Q: The target is a GST C-terminal domain-containing protein from Cyanophyceae: MLPSDAKDLAIVGMVELATNELLPATVPLSPVMLGLSAGDPEKIEQALQKISIVLKFFESLLDERPFFGSENITLAEPLAGTVLPWLPRGGVSLSGYPKLNAWCDRIQARPSWQATEATPEIMEAFKSSPMIARMAAAQNS

The starting nanobody, numbered sequentially along its chain: EVQLVESGGGVVQPGGSLRLSCVASRIDVRDYPMAWYRQTPGNQRDWLATIMVNGILLYADSVKGRFTVSRDNAKNTVYLQMNSLRPEDTALYYCRDINLDYWGQGTLVTVSS

A model of the two together, with the target as the first chain:
């Protein structure tokens, strides 16, 4: 699931790097995304500024093709799909990034994504996990 | 080109109230986190309040309980209701579209006896 063209392979690699920047930036939004609390307002404000920079970069990596660097799904899709479709739950709209928004719609319409979509049951199990406790402690520090 | 225009600033006594308006053009205020900042001469802009796309309201500790951010989608306008104003609230007030990084020109608020 990698393009053979060096330029397109570089796009897939840049999606990985951008995802690695975005994931930590969303940590302050995690309580909001999970429906647990309003979060820390100061940290969320700072996170929104970082998120906007990274979203502009993601948008710049999409061209006419439906996926990053390809007509077909690559490794870029499952990587970016771990975070981008979740942002609206945290109060971050993708409507200002039309290519990225369309990409998210395409990913969310897939049966494989829908099968992993957070249901009320999954959300309750996740709320009781040790990972949530670590995230809540990080938000309060 | 996106434009944000603040208005409603003025002179008010301590303990008074003002409502600031930010009218947007070329964007829909529903689609972006919209924020208020203020600035005094020689200092960086301080964040005050944000209204998130999903309606969640965020406030800096310095203004929580005194200021309220809201929006009127039909008028494409974001508001900052400022109550119990203090002399230290004297500043130039800006609205901002955080995602697209657009700023208004600012509206001056002066709180003095």
């Amino acid at each position: 699931m990698l393009p053979s063209d060096a330029k397109d392979l570089a796009i897939v690699g840049m999606v990985e790097l951008a995802t690695n920047e975005l994931l930590p930036a969303t940590v302050p939004l995690s309580p909001v995304m999970l429906g647990l609390s309003a979060g820390d307002p100061e940290k969320i404000e700072q996170a929104l500024q970082k998120i906007s920079i990274v979203l502009k970069f993601f948008e710049s990596l999409l061209d006419e093709r439906p996926f990053f660097g390809s007509e077909n799904i690559t490794l870029a899709e499952p990587l970016a799909g771990t975070v981008l479709p979740w942002l609206p739950r945290g109060g971050v709209s993708l409507s200002g990034y039309p290519k990225l928004n369309a990409w998210c719609d395409r990913i969310q319409a897939r049966p494989s994504w829908q099968a992993t979509e957070a249901t009320p049951e999954i959300m309750e199990a996740f709320k009781s996990s040790p990972m949530i406790a670590r995230m809540a402690a990080a938000q309060n520090s | 080109e996106v434009q944000l225009v603040e208005s409603g600033g003025g002179v008010v006594q301590p303990g008074g109230s003002l409502r600031l308006s930010c009218v947007a053009s070329r964007i829909d205020v529903r689609d972006y986190p919209m924020a208020w900042y203020r600035q005094t001469p020689g200092n960086q802009r301080d964040w005050l309040a944000t209204i998130m796309v999903n309606g969640i309201l965020l406030y800096a500790d310095s203004v929580k309980g005194r200021f309220t951010v809201s929006r009127d989608n039909a008028k494409n306008t974001v508001y900052l209701q400022m109550n119990s104003l203090r002399p230290e609230d004297t500043a130039l007030y800006y609205c901002r579209d955080i995602n697209l990084d657009y700023w208004g020109q600012g509206t001056l608020v002066t709180v003095s006896s």

A: All structures and binding effects here are computed predictions, not laboratory measurements.

Q: What does V53->T/N99->E do to the nanobody?

A: Predicted affinity increases greatly, and this variant becomes the template. The start has no reliable pose, but now T53 in CDR2 hydrogen-bonds to the backbone of target G91, V92 and S93. Threonine keeps valine's branched shape and adds a hydroxyl, which plausibly suits exposed loop backbone. In CDR3, E99 rests against target L48 and S52, with a backbone hydrogen bond to the latter. Either substitution could be responsible.

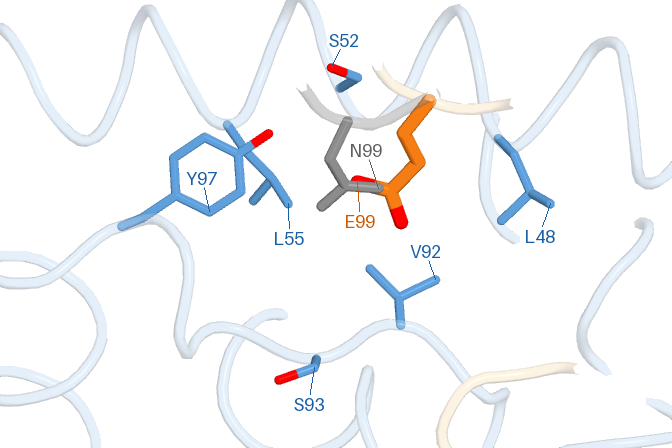
N99->E beside target L48, S52 and Y97, with the old side chain gray, the new one orange and the target blue. Each close-up shows one of several predicted models, with close polar atoms joined by dashes; a bond that most other predictions lack is treated as absent in the text.

Q: And N54->D/R96->K?

A: It comes out far behind in the prediction, without a dependable pose. In the template, N54 of CDR2 hydrogen-bonds to the backbone of target R89, and R96 of CDR3 forms a salt bridge with target E45. Aspartate lacks asparagine's hydrogen-bond donor, while lysine keeps the charge but loses arginine's broad bonding group. Either loss might matter.

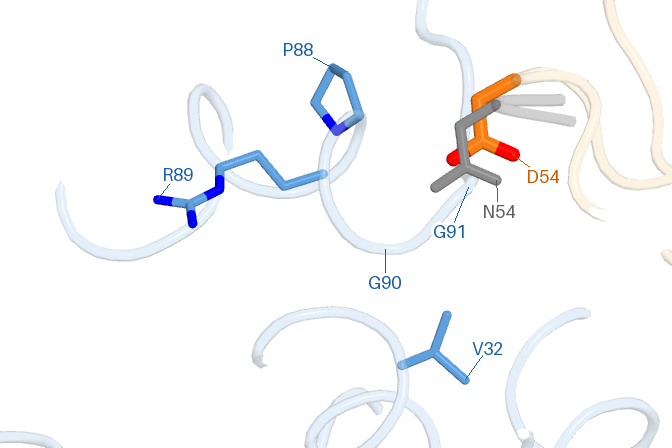
N54->D near target R89, G90 and G91.

Q: How does I56->T/E99->F fare?

A: It underperforms in silico. I56 in CDR2 lies against target V32, whereas the more polar threonine finds no lasting contact. F99 extends across target L48, S52, L55, V92 and Y97, but the pose shifts, and the nanobody loses its N54 hydrogen bond and R96 salt bridge. The added hydrophobic contact apparently does not repay those losses.

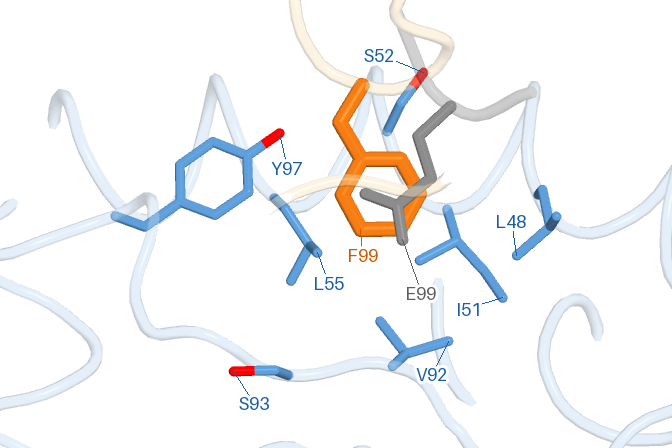
E99->F among target L48, S52, L55, V92 and Y97.

Q: What about M52->H/N54->K?

A: Predicted affinity decreases sharply, and no convincing pose remains. M52 in CDR2 fits against target I44, L48 and G91, a largely nonpolar patch that probably suits flexible methionine better than a polar ring. Lysine also replaces the short amide that bonds to target R89, and brings positive charge near that arginine.

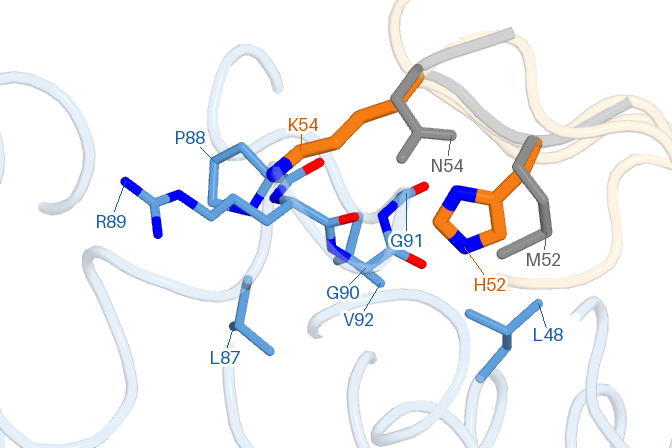
M52->H/N54->K by target L48, R89 and G91, with the variant laid onto the earlier design's pose.

Q: And N54->D/I56->N?

A: This is far inferior by the score, with no trustworthy pose. The nanobody gives up both the amide facing target R89 and the hydrophobic side chain on target V32. Both variants carrying D54 lose the pose, which casts suspicion on aspartate without isolating it.

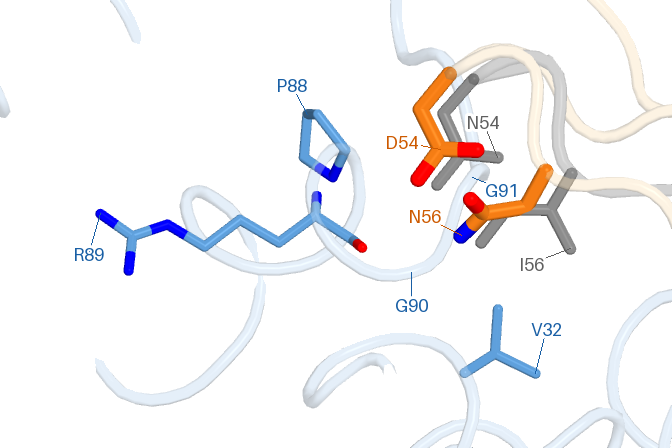
N54->D/I56->N near target V32, R89 and G91.

Q: What happens with D31->Y/I56->V?

A: The variant comes out ahead in the prediction and becomes the template. In CDR1, D31 touches only target S95, while tyrosine's larger ring reaches S93 too. V56 stays hydrophobic, keeping target V32 and adding G35. The nanobody's M52 also gains target V32, although framework Y37 loses its hydrogen bond to target E45. A closer fit to the target's loops may explain the gain.

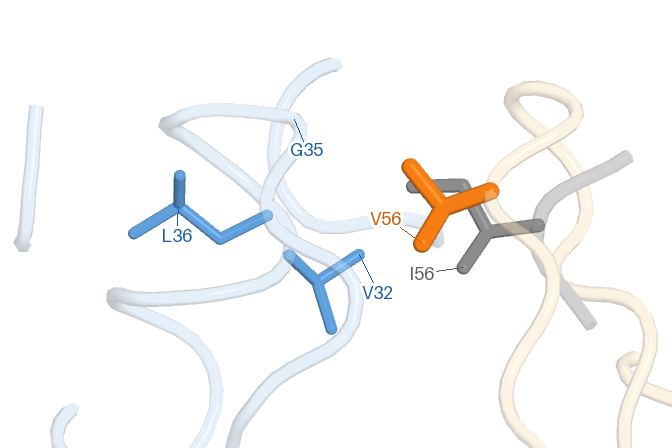
I56->V beside target V32, G35 and L36.

Q: How about T53->S/L100->Y?

A: Predicted affinity decreases. S53 hydrogen-bonds to the backbone of target G91, V92 and S93, but lacks threonine's methyl group and its packing on G91 and S93. In CDR3, L100 only grazes the target, whereas Y100 lies against target K56 and hydrogen-bonds to target Y97. Meanwhile the nanobody's V56 and L58 lose contacts, so looser CDR2 packing may outweigh the new bonds.

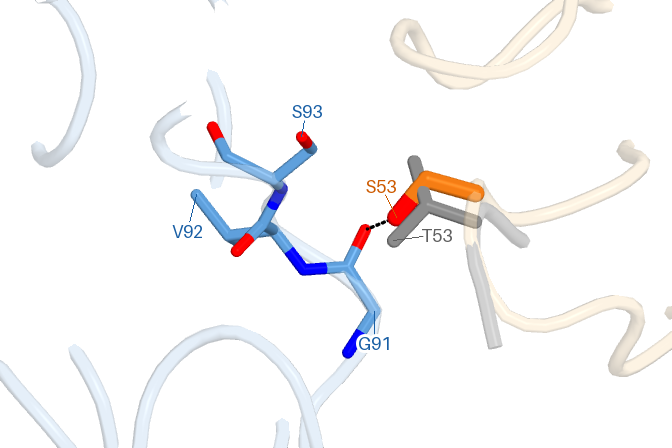
T53->S against target G91, V92 and S93.

Q: What does Y31->D/E99->N give?

A: Restoring these two starting residues underperforms badly in silico. D31 hydrogen-bonds to target S95 but gives up tyrosine's contact with S93. N99 keeps glutamate's contacts with target S52 and Y97 and adds a backbone hydrogen bond to target K56. However, the nanobody's M52 leaves target V32, and T53 loses its bond to target V92. The cost seems to fall on CDR2, away from either substitution.

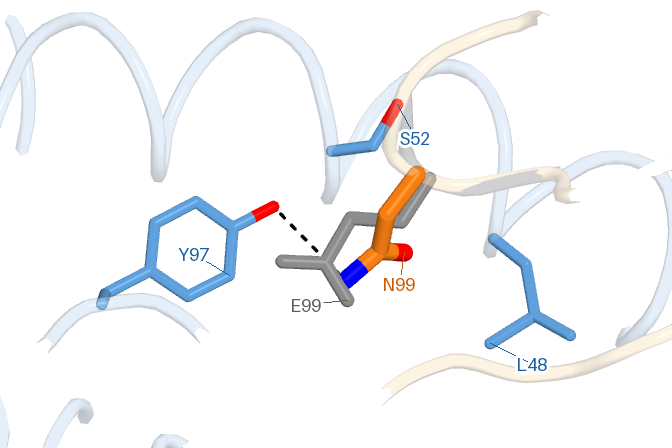
E99->N near target L48, S52 and Y97, with the old binder laid onto the new pose.

Q: And N54->G/I98->K?

A: It falls far behind in the prediction and has no reliable pose. Glycine removes the side chain that bonds to target R89. I98 in CDR3 sits against target E45 and L48, and although lysine might pair with the glutamate, its charge is probably a poor match for the leucine.

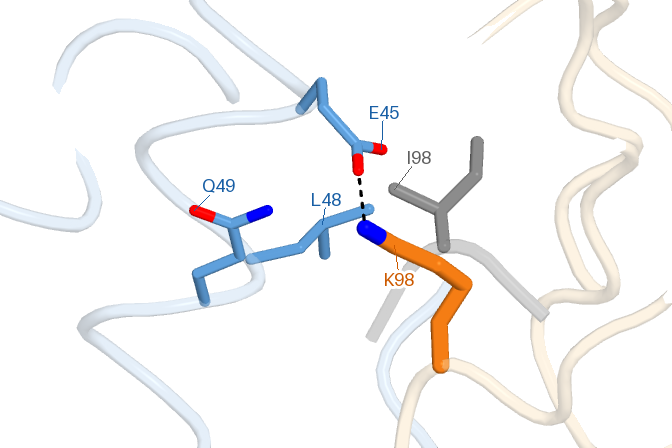
I98->K beside target E45, L48 and Q49.

Q: What comes of D28->P/D101->N?

A: It is superior by the score, and the template takes both substitutions. Position 28 in CDR1 has no persistent target contact before or after, and position 101 in CDR3 only brushes target Q49 either way, so their own contacts don't explain the result. Proline may stiffen CDR1, and removing two negative charges may help near acidic target residues. Elsewhere, the nanobody's Y37 regains its bond to target E45, T53 regains a backbone-to-backbone bond with target G91, and Y31 trades target S93 for G96.

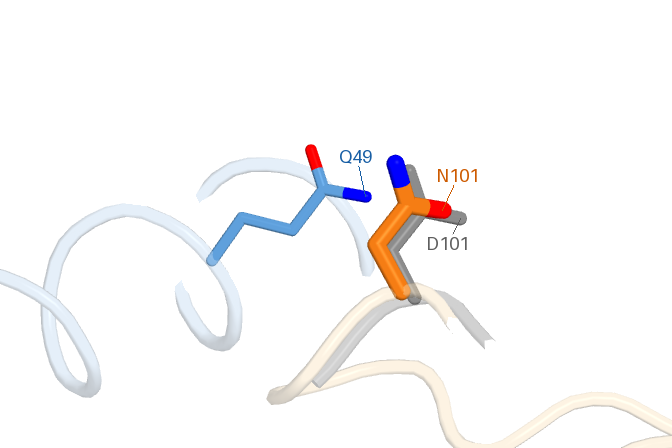
D101->N near target Q49.

Q: How does I98->L/E99->L do?

A: Predicted affinity drops steeply, leaving no dependable pose. Leucine is as hydrophobic as isoleucine but branches differently, which may spoil the fit on target E45 and L48. At 99 it replaces a charged side chain lying against the polar target S52. The two effects cannot be separated.

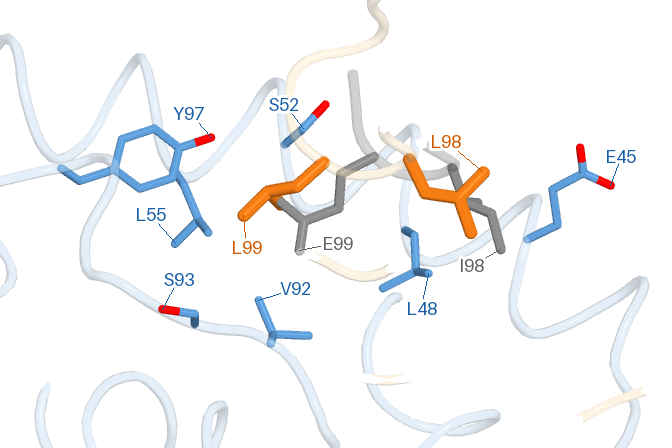
I98->L/E99->L near target E45, L48 and S52.

Q: What about Y31->K/E99->G?

A: This variant is far inferior by the score. K31 keeps tyrosine's contacts with target S95 and G96. G99 makes a backbone hydrogen bond to target Y97 but loses glutamate's contact with target S52, and may loosen CDR3. The pose shifts, and the nanobody's M52 and T53 lose contacts with target V32, G91 and V92, a likely source of the decline.

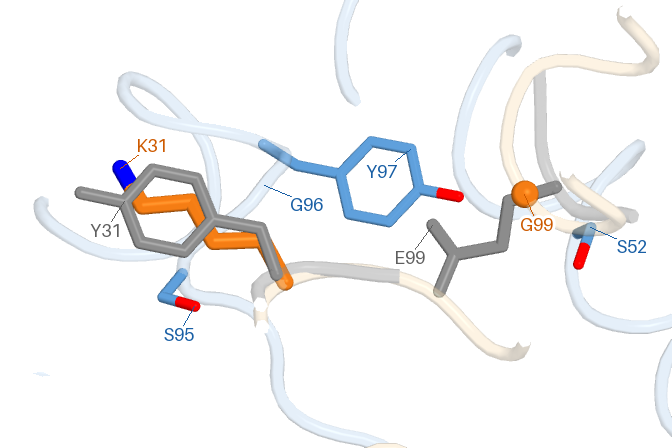
Y31->K/E99->G by target S52, S95, G96 and Y97, with the old binder laid onto the new pose.

Q: And I98->G/N101->H?

A: It underperforms by a wide margin in silico. Without a side chain, position 98 no longer covers target E45 and L48, and merely skims Q49 and S52. H101 settles against target Q49 more fully than asparagine, but the nanobody's M52 and T53 again lose contacts. I98 may help hold the whole interface in register.

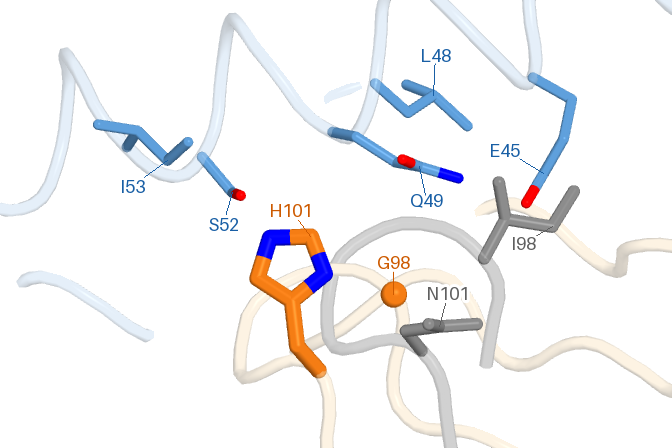
I98->G/N101->H along target E45, L48, Q49 and S52.

Q: What does Y31->L/T53->N do?

A: Predicted affinity decreases greatly, and the pose becomes uncertain. Leucine removes the flat ring lying on target S95 and G96. Asparagine can still hydrogen-bond, but its longer, planar side chain probably cannot copy threonine's fit against target G91, V92 and S93.

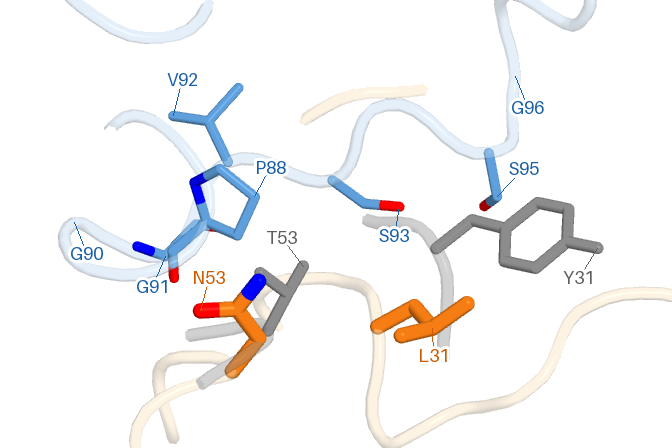
Y31->L/T53->N near target G91, V92, S93, S95 and G96.

Q: How about T53->V/E99->D?

A: It comes out far behind in the prediction, again without a reliable pose. Valine lacks the hydroxyl for bonding to the target's G91 to S93 backbone, and aspartate keeps glutamate's charge with less reach along target S52. The start also has V53 and no settled pose, which fits a need for the hydroxyl, though position 99 differs from the template in both cases.

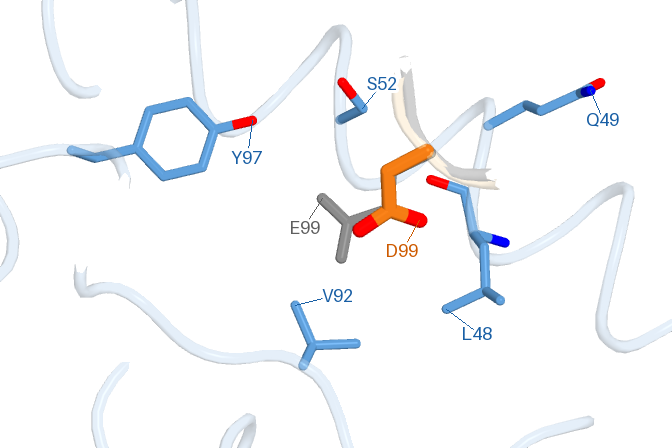
E99->D near target L48, S52 and Y97, with the variant laid onto the earlier design's pose.

Q: And Y31->R/Y32->W?

A: It is markedly inferior by the score. R31 keeps tyrosine's contact with target S95, loses G96 and adds a backbone hydrogen bond to S93. Y32 hardly reaches target G96, whereas W32 spreads over target S93, S95 and G96. The nanobody's T53, however, loses hydrogen bonds to target G91, V92 and S93, suggesting that a bulkier CDR1 crowds it off that loop.

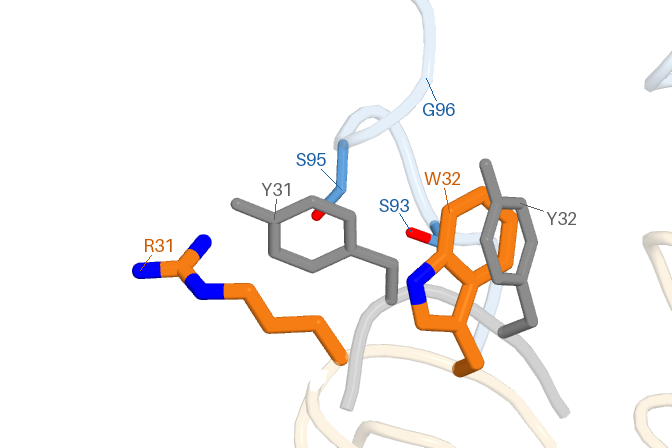
Y31->R/Y32->W against target S93, S95 and G96.

Q: Which design is best overall?

A: The template carrying D28->P/D31->Y/V53->T/I56->V/N99->E/D101->N far outperforms the start in silico and has a confidently predicted interface: EVQLVESGGGVVQPGGSLRLSCVASRIPVRYYPMAWYRQTPGNQRDWLATIMTNGVLLYADSVKGRFTVSRDNAKNTVYLQMNSLRPEDTALYYCRDIELNYWGQGTLVTVSS

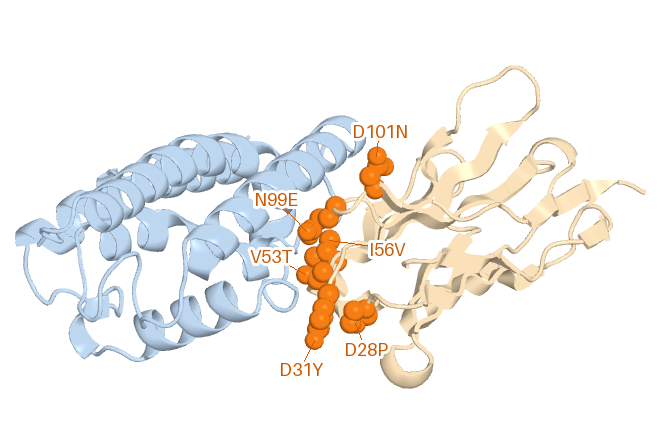
The final complex, with the target pale blue, the nanobody pale orange and side chains that differ from the start as orange spheres.

Q: What does this target want from a binder?

A: The predictions favor an interface centered on CDR2: a small, branched hydroxyl side chain at 53 for the target's G91 to S93 backbone, an amide at 54 for the backbone of target R89, methionine at 52 against target V32 and L48, and a compact hydrophobic residue at 56 against target V32 and G35.

On the target's helix, they favor isoleucine at nanobody position 98 over L48, glutamate at 99 beside S52, and the nanobody's R96 and Y37 bonding to E45. In CDR1, they favor tyrosine at 31 on target S95 and G96, with proline at 28 and neutral N101 in CDR3 as possible indirect helpers.

They disfavor charge or glycine at 54 and 98, polar residues at 52 and 56, and new contacts that come at the expense of CDR2's hold. Since all substitutions come in pairs, each single-position preference remains an inference.